# Molecular recognition of YhaK by a helical minibinder

The target is YhaK, a pirin-like protein.

Target sequence: MITTRTARQCGQADYGWLQARYTFSFGHYFDPKLLGYASLRVLNQEVLAPGAAFQPRTYPKVDILNVILDGEAEYRDSEGNHVQASAGEALLLSTQPGVSYSEHNLSKDKPLTRMQLWLDACPQRENPLIQKLALNMGKQQLIASPEGAMGSLQLRQQVWLHHIVLDKGESANFQLHGPRAYLQSIHGKFHALTHHEEKAALTCGDGAFIRDEANITLVADSPLRALLIDLPV

Starting binder, 85 residues: QSEEEEDPELQAELFIDLPLLHYQLIDQGAANDKKLSKKIAKLYKKLAEGKFTEEDLDEFVEESGVDFDDDMLERMRRLLRRRNR

Folding the sequences together gives this model.
Amino acid sequence: MITTRTARQCGQADYGWLQARYTFSFGHYFDPKLLGYASLRVLNQEVLAPGAAFQPRTYPKVDILNVILDGEAEYRDSEGNHVQASAGEALLLSTQPGVSYSEHNLSKDKPLTRMQLWLDACPQRENPLIQKLALNMGKQQLIASPEGAMGSLQLRQQVWLHHIVLDKGESANFQLHGPRAYLQSIHGKFHALTHHEEKAALTCGDGAFIRDEANITLVADSPLRALLIDLPV
Amino acid sequence: QSEEEEDPELQAELFIDLPLLHYQLIDQGAANDKKLSKKIAKLYKKLAEGKFTEEDLDEFVEESGVDFDDDMLERMRRLLRRRNR
Repeated sequence: MITTRTARQCGQADYGWLQARYTFSFGHYFDPKLLGYASLRVLNQEVLAPGAAFQPRTYPKVDILNVILDGEAEYRDSEGNHVQASAGEALLLSTQPGVSYSEHNLSKDKPLTRMQLWLDACPQRENPLIQKLALNMGKQQLIASPEGAMGSLQLRQQVWLHHIVLDKGESANFQLHGPRAYLQSIHGKFHALTHHEEKAALTCGDGAFIRDEANITLVADSPLRALLIDLPV
Repeated sequence: QSEEEEDPELQAELFIDLPLLHYQLIDQGAANDKKLSKKIAKLYKKLAEGKFTEEDLDEFVEESGVDFDDDMLERMRRLLRRRNR
């Protein structure tokens, strides 16, 4: 079953220094039916103005994954780490109590655009505080996984995150680890197909809930960049 | 950081901190409590309207019985005291 979550249905915010789209309840946006999806709690697209920053904050144990879409970010933690990530990179914060993190757009004249995910973290897992990965911009790339397979970012949860780049008319097929996934367009038009011949058409910024499906096929109707978040638990 | 005469840090902090409070409620299995779900919904509304107070936070924490992160609660209390003027 495919249930669309259009960009227009998402929460919207504009504070001048920050523009945001919230897929689930976040900031001022609240819908009691949209608290997350399985272990996925946050899926936000945000634009930080030049010189803007989120101040240092401690987090409970949660994985915060950033896909840099445009511009450059610097991530800092209270352990003295400073790590930059540019467009075409993903950066994972494996947060833990007692460590604070901040996010900075240090550019004087360019906005930072990034997608951010919050994923539940298994209490028993220990990971590096900060991990970074270069996106190969290929047809499909596993960019995050529980064990860091194929050089992917290592998560503290049973989640497989795929980055997808298709030319018009190309397709990609995914076998899911369980019955559910979340599908997010970054830009481009496509349709998703299930084994049961269900289909949904999606455009820039749209997403979809996938339920009770073991396989999904994406077909690009224009040049496509997307995320598939495989959520078995 | 493009700060001016306003305090955008105060707004950004609370807009992240309330979802984090809510996350801890869900993570500890309290989201199925209909009374707590209605109360958290009211906190989101109060935050959006600029009416969220330290008393609102403290009442919610006490009623929830959830073990929230202490550093987060102390930060939220400090920010809310600044807004309650």

The site combines strand residues of the target, including Arg41, Phe54 and Trp118, with loops bearing Tyr15 and Trp17, Phe26 to Phe30, and Arg57 to Lys61. The binder meets it mainly through helix 1, with helices 2 and 4 alongside.

All structures and binding outcomes here are computed, not measured. Each round edits the baseline, the best design so far, which changes only when a variant improves on it.

## Round 1: A12R, I26K, D71E

All told, this variant is predicted to bind far more weakly. In the baseline, binder Ala12 rests on target Trp17, while binder Ile26 and Asp71 graze target Arg41 and Thr58, respectively. Lysine near Arg41 could be repelled, but the variant has no reliable pose to show a cause.

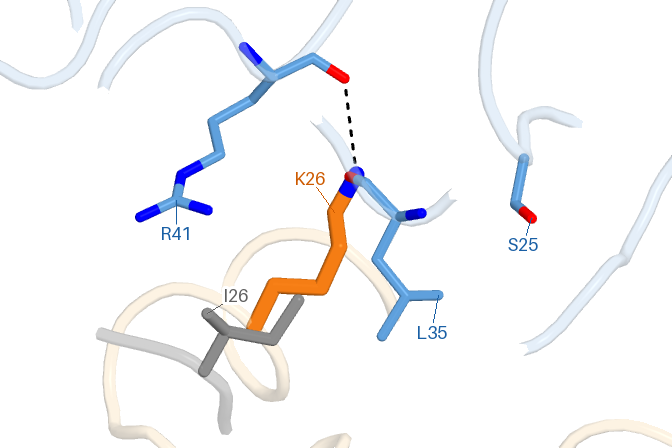
I26K beside target Ser25, Leu35 and Arg41, with the old side chain gray, the new one orange and target residues blue. The close-ups each come from a single predicted structure, whose polar contacts are dashed; the text counts only contacts that most of the models share.

## Round 2: E13Q

Benchmarked against the baseline, E13Q ranks lower for predicted binding. Binder residue 13, in helix 1, still lies against target Gln55, but its salt bridge to target Arg57 becomes a hydrogen bond. The amide is similar in size to the acid, so the lost charge probably matters in this setting.

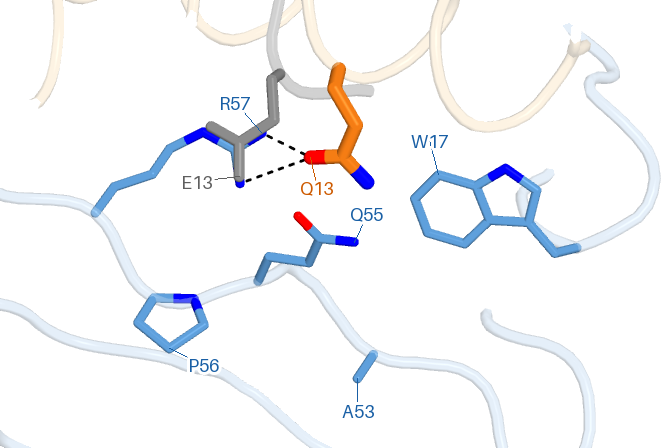
E13Q near target Gln55 and Arg57.

## Round 3: E9D, E13R, L20I

These changes are expected to hurt binding severely. Binder Glu9 only brushes target Gln55, but Glu13 pairs with target Arg57, and Leu20 sits against target Tyr59, Pro60 and Trp118. Charge reversal and a differently branched side chain are both suspects, with no dependable pose to decide between them.

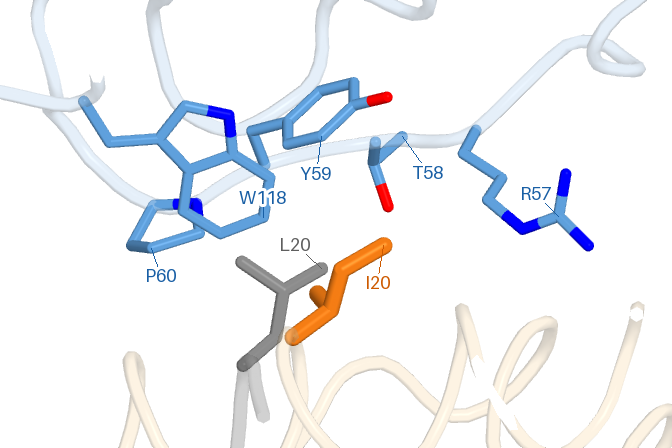
L20I near target Tyr59, Pro60 and Trp118.

## Round 4: F15M

Overall, F15M is predicted to bind about as well as the baseline. Like the phenylalanine it replaces, binder Met15 touches target Tyr15 and Gly27 and makes a backbone hydrogen bond to Gly27. It also reaches target His28. A flexible nonpolar chain can apparently stand in for the ring.

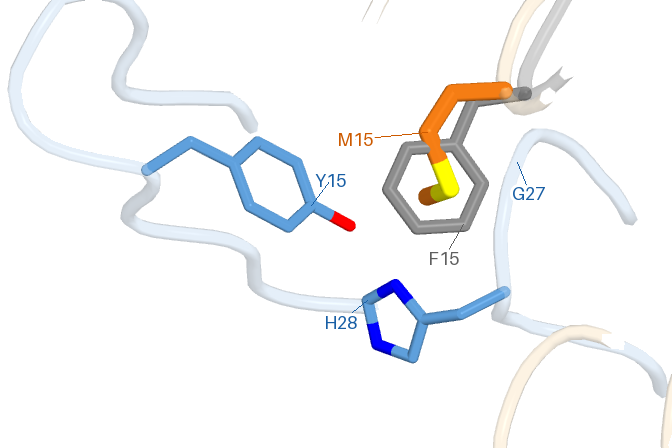
F15M beside target Tyr15, Gly27 and His28.

## Round 5: E13K, I16A, R75F

This variant ranks far below the baseline for predicted binding. The edits replace the binder's Glu13 salt bridge with a like charge and trim Ile16, which covers target Phe54 and Arg57. They also remove helix 4's positive charge near that arginine. No trustworthy pose emerges to apportion the loss.

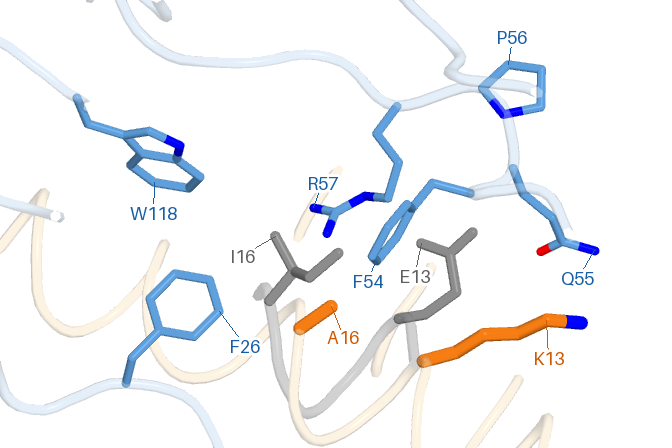
I16A and E13K near target Phe54, Gln55 and Arg57.

## Round 6: P19S

The P19S change is predicted to help binding and enters the baseline. Binder Ser19 keeps the proline's contact with target Phe26 and adds a hydrogen bond to the backbone of target Gly27, while binder Phe15 loses its own bond there. Serine offers hydrogen-bonding groups that proline lacks, and it may also ease strain in helix 1.

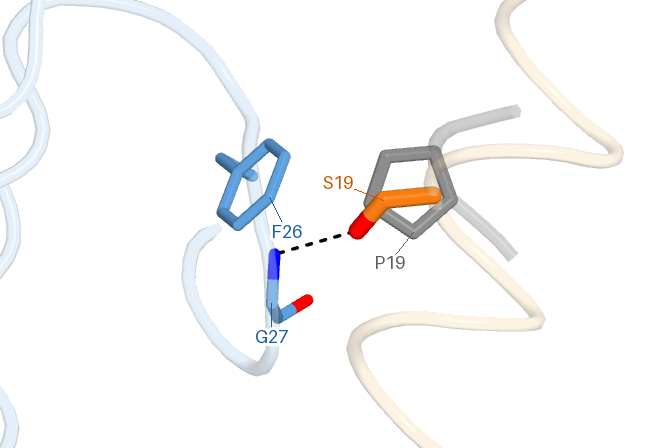
P19S beside target Phe26 and Gly27.

## Round 7: E13S, I40L, A41L

All told, this variant is modelled as binding more weakly. Binder Ser13 hydrogen-bonds to target Arg57 but gives up the salt bridge and the Gln55 contact. In helix 2, both leucines touch target Phe30, as their predecessors did. The loss echoes E13Q, though the leucines may contribute.

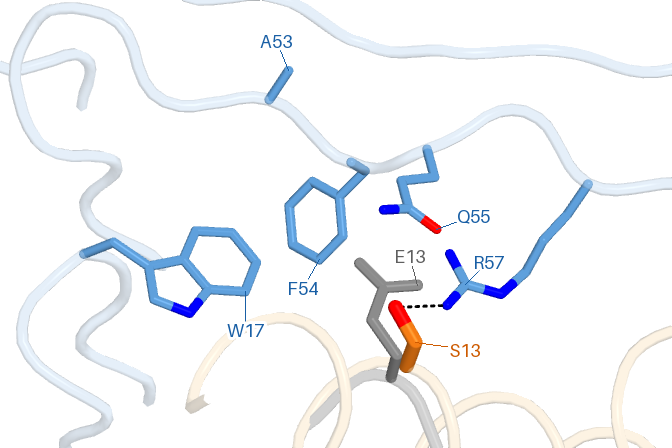
E13S near target Gln55 and Arg57.

## Round 8: F15V, Y23V, R75D

Against the baseline, these edits rank lower for predicted binding. Binder Tyr23 spans target Arg41, Pro60 and Val62 and hydrogen-bonds to Asp120; valine reaches only Arg41. Binder Val15 trades target His28 for Phe26, and Asp75 bonds to the backbone of target Thr58. The shortened reach at position 23 is a plausible cause.

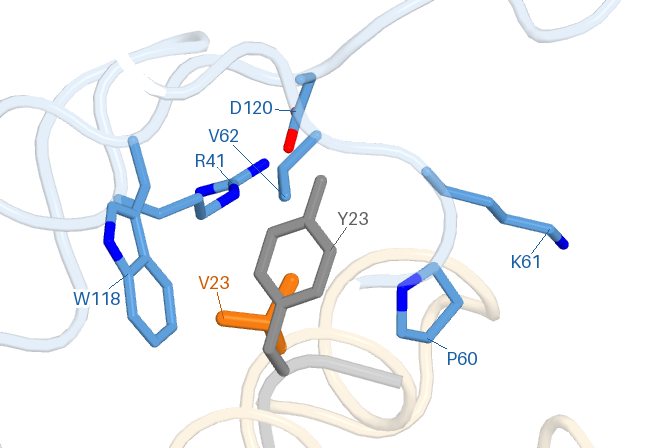
Y23V near target Arg41, Pro60, Val62 and Asp120.

## Round 9: P8F, I16T, Y23W

These changes are expected to hurt binding greatly. The pose shifts, with binder Trp23 retaining only target Arg41 and binder Thr16 losing target Phe54. Binder Phe8 touches target Tyr15, as proline did. Tryptophan is bulkier than tyrosine and lacks its hydroxyl, which may explain part of the poor fit.

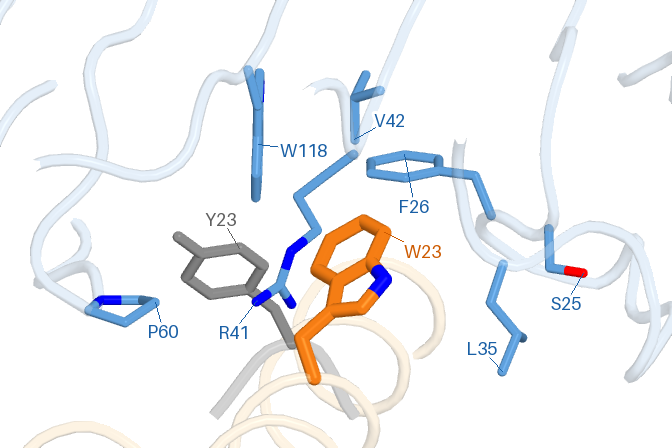
Y23W near target Arg41, Pro60 and Trp118.

## Round 10: L20F, Y23L, R75E

Taken together, these edits give far weaker predicted binding. They enlarge binder Leu20, which lies against target Arg57, Tyr59 and Trp118, remove the Tyr23 hydroxyl that bonds to target Asp120, and reverse a charge in helix 4. The complex cannot be modelled reliably, so the cause stays open.

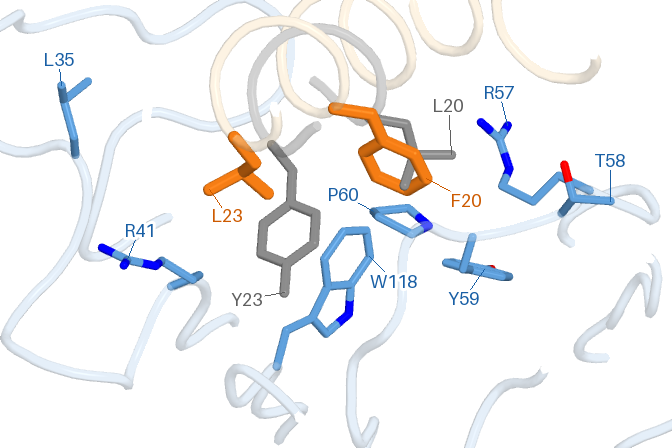
L20F and Y23L near target Arg41, Tyr59, Pro60 and Trp118.

## Round 11: P8R, I16Y, R75E

Benchmarked against the baseline, this variant ranks higher for predicted binding and replaces it. Binder Tyr16 keeps isoleucine's contacts with target Phe26, Phe54 and Arg57, and adds packing and a hydrogen bond with Tyr59. Binder Glu75 removes a like charge near target Arg57, while Arg8 still touches target Tyr15. Fuller aromatic packing and reduced repulsion could both contribute.

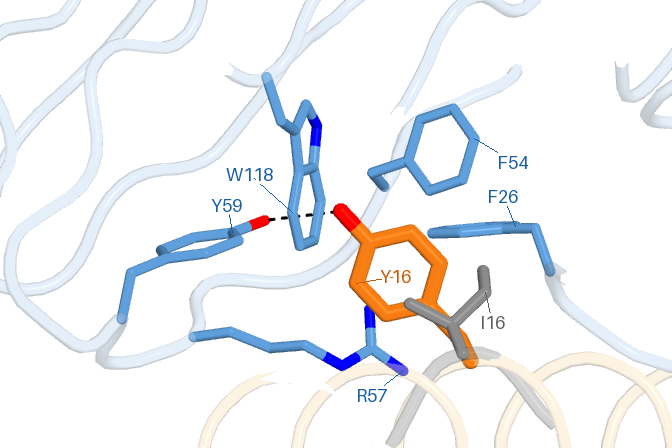
I16Y among target Phe26, Phe54, Arg57, Tyr59 and Trp118.

## Round 12: F15Y, Y44K, K51E

These changes are predicted to help binding and are carried forward. The binder's Tyr15 adds the target's Tyr15 to its contacts with Gly27 and His28. In helix 2, Lys44 leaves target Phe30 and hydrogen-bonds to the Gly27 backbone, a natural partner for its amino group. Binder loop residue 51 makes no lasting contact either way, which suggests the other edits matter more.

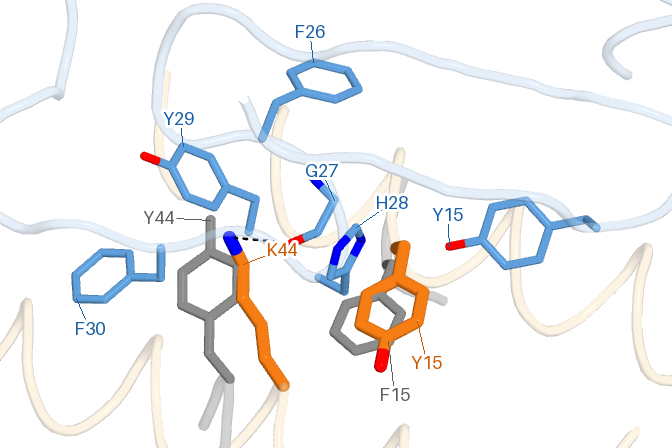
F15Y and Y44K along target Tyr15, Gly27, His28 and Phe30.

## Round 13: H22L, D27K, S37M

All told, this variant is predicted to bind more strongly and becomes the baseline. Binder Leu22 extends histidine's contact with target Phe30 to Leu35, and Met37 takes serine's place against Phe30. Binder Lys27 bonds to the backbone of target Lys61, where aspartate had no steady partner. Nonpolar cover plausibly suits the Phe30 patch, though no edit is isolated.

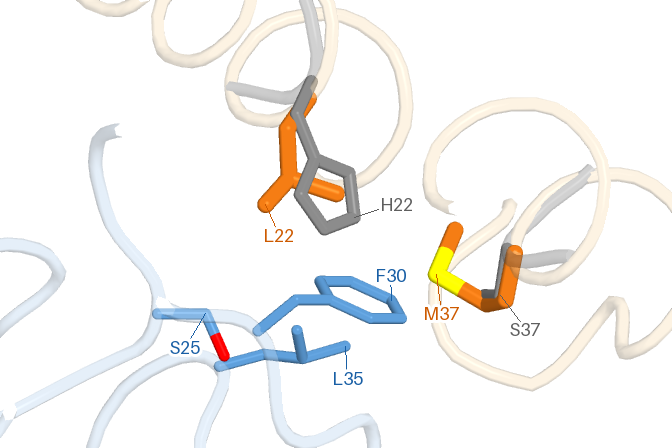
H22L and S37M near target Phe30 and Leu35.

## Round 14: L22W, M37Y, E75W

Compared with the baseline, this variant ranks lower for predicted binding. Binder Glu75, by now hydrogen-bonded to target Thr58, loses those bonds as tryptophan, which lies against target Pro56 and Arg57. Binder Trp22 and Tyr37 keep target Phe30, but binder Ala41 loses it and Ile26 loses target Leu35. The large rings may crowd out their neighbours.

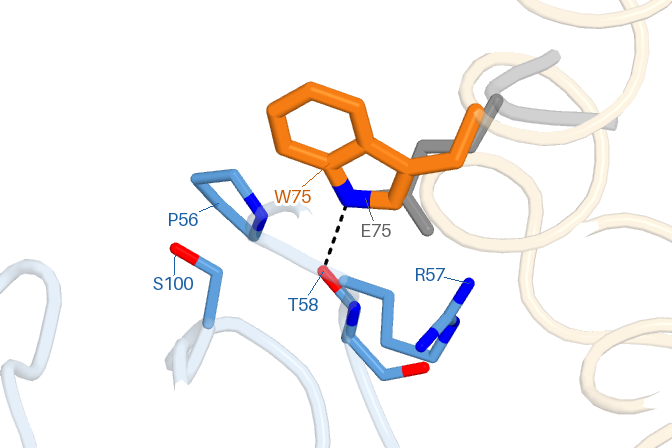
E75W near target Pro56, Arg57 and Thr58.

## Round 15: A12I, Y15E, I26D

These changes are expected to hurt binding. Binder Asp26 gains a salt bridge with target Arg41, Glu15 swaps packing on target Tyr15 for a hydrogen bond, and Ile12 keeps alanine's partners. Binder Arg8 loses its bond to target Trp17. The cost of stripping water from the new acids may outweigh their polar contacts.

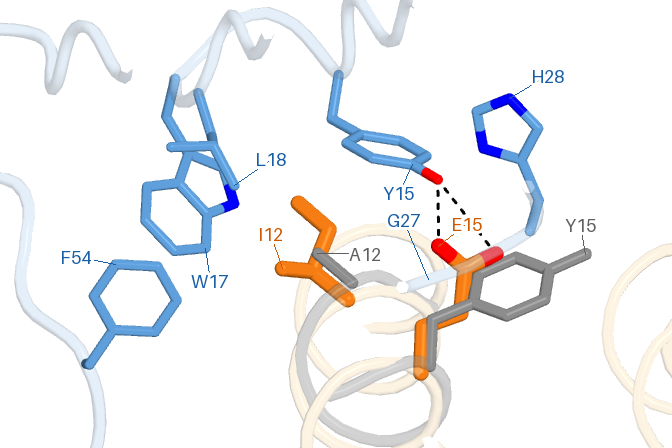
Y15E and A12I near target Tyr15, Trp17, Gly27 and His28.

## Round 16: L10V, A12L, L20K

Overall, predicted binding is about unchanged. Binder Lys20 approaches the like charge of target Arg57, yet packs against Tyr59, Pro60 and Trp118 and bonds to the Thr58 backbone; its hydrocarbon stem seems to mimic leucine. Binder Leu12 adds target Leu18, Arg8 loses target Tyr15 and Trp17, and position 10 stays off the interface. Gains and losses may cancel.

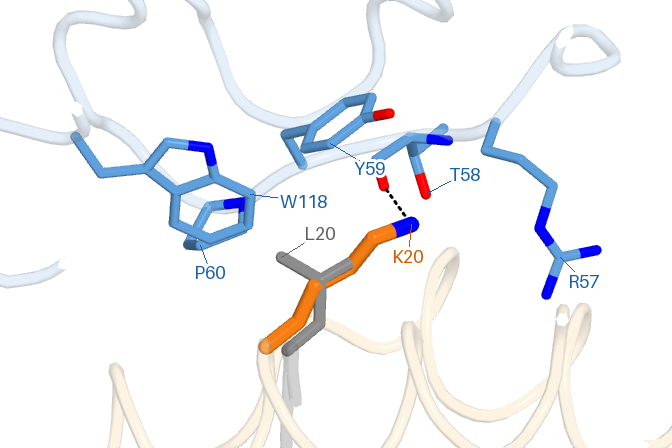
L20K near target Arg57, Thr58, Tyr59 and Trp118.

## Round 17: A12Q, Y15I, I40L

Benchmarked against the baseline, this variant ranks lower for predicted binding. Binder Gln12 hydrogen-bonds to target Trp17 instead of packing on it, Ile15 loses target Tyr15, and Leu40 gives up a faint contact with target Phe30. Binder Arg8 again detaches. A looser hold on the target's Tyr15 loop may be responsible.

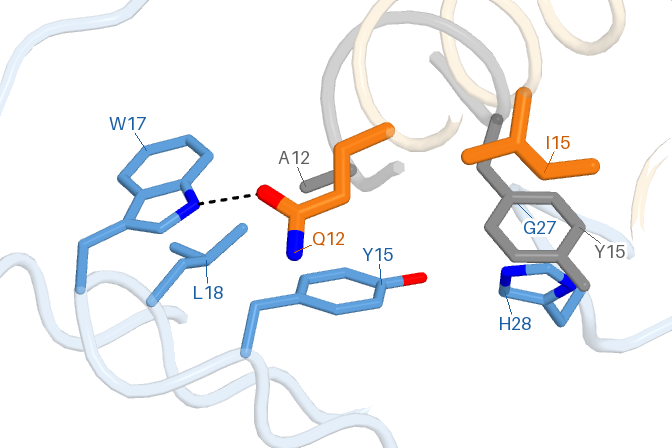
Y15I and A12Q near target Tyr15, Trp17, Gly27 and His28.

## Round 18: E13I, Y16H, K44P

These changes are predicted to be roughly neutral for binding. Binder Ile13 loses the salt bridge to target Arg57 but packs on Trp17 and Gln55. Binder His16 loses target Phe54 and Arg57 while keeping the Tyr59 hydrogen bond, and Pro44 trades its bonds to the target backbone for contact with His28. The contacts do not explain why so much loss is tolerated.

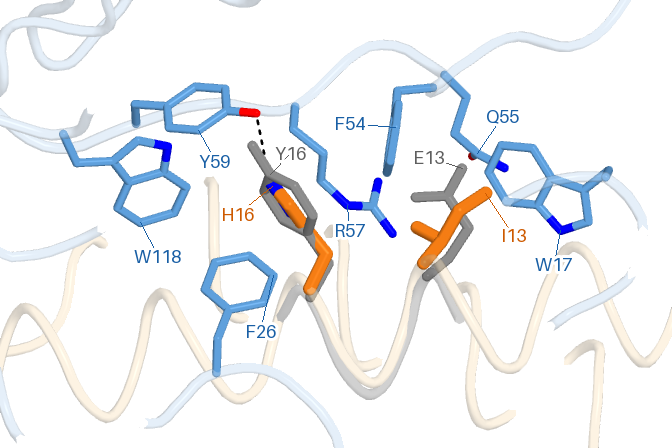
Y16H and E13I near target Trp17, Gln55, Arg57 and Tyr59.

## The resulting design

The best design comes from round 13 and carries P8R, F15Y, I16Y, P19S, H22L, D27K, S37M, Y44K, K51E and R75E. It is predicted to bind far better than the start, through a confidently modelled interface.

Final sequence: QSEEEEDRELQAELYYDLSLLLYQLIKQGAANDKKLMKKIAKLKKKLAEGEFTEEDLDEFVEESGVDFDDDMLEEMRRLLRRRNR

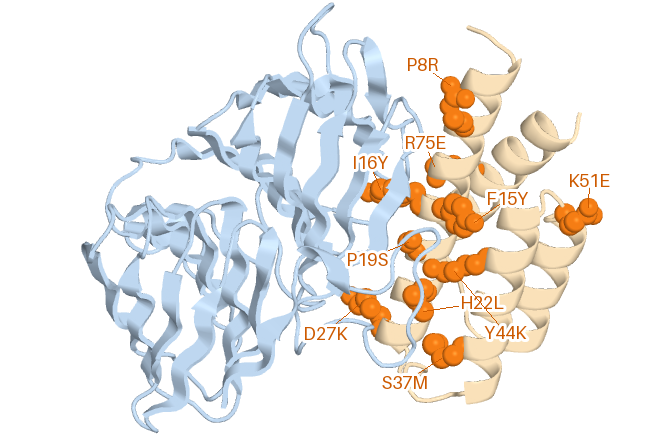
The final complex, with the target pale blue, the binder pale orange and side chains that differ from the start as orange spheres.

## What YhaK wants from a binder

The predictions favor a first helix that packs against the target's aromatic residues and hydrogen-bonds to the surrounding loops. At its centre are binder Tyr16, against target Phe26, Phe54 and Tyr59; Leu20, against Trp118; and Tyr23, reaching Asp120. Every variant replacing Tyr23 fares worse, though each carries other edits. Serine outperforms proline at binder position 19, the only gain traced to a single edit.

Near target Arg57, the predictions favor acids at binder positions 13, 17 and 75, although isoleucine at 13 is tolerated in one combination. Target Phe30 and Leu35 appear to suit moderate nonpolar side chains such as binder Leu22, Ile26 and Met37. Binder position 15 accepts tyrosine, phenylalanine or methionine, while Arg8, Lys27 and Lys44 supply bonds to the target's backbone.

The predictions argue against positive or neutral polar residues at binder position 13, shrinking position 16 to alanine or threonine, and crowding target Phe30 with large rings. They also discourage acids at binder positions 15 and 26, where new polar contacts accompany weaker modelled binding. Most of these cautions rest on combined edits and remain inferences.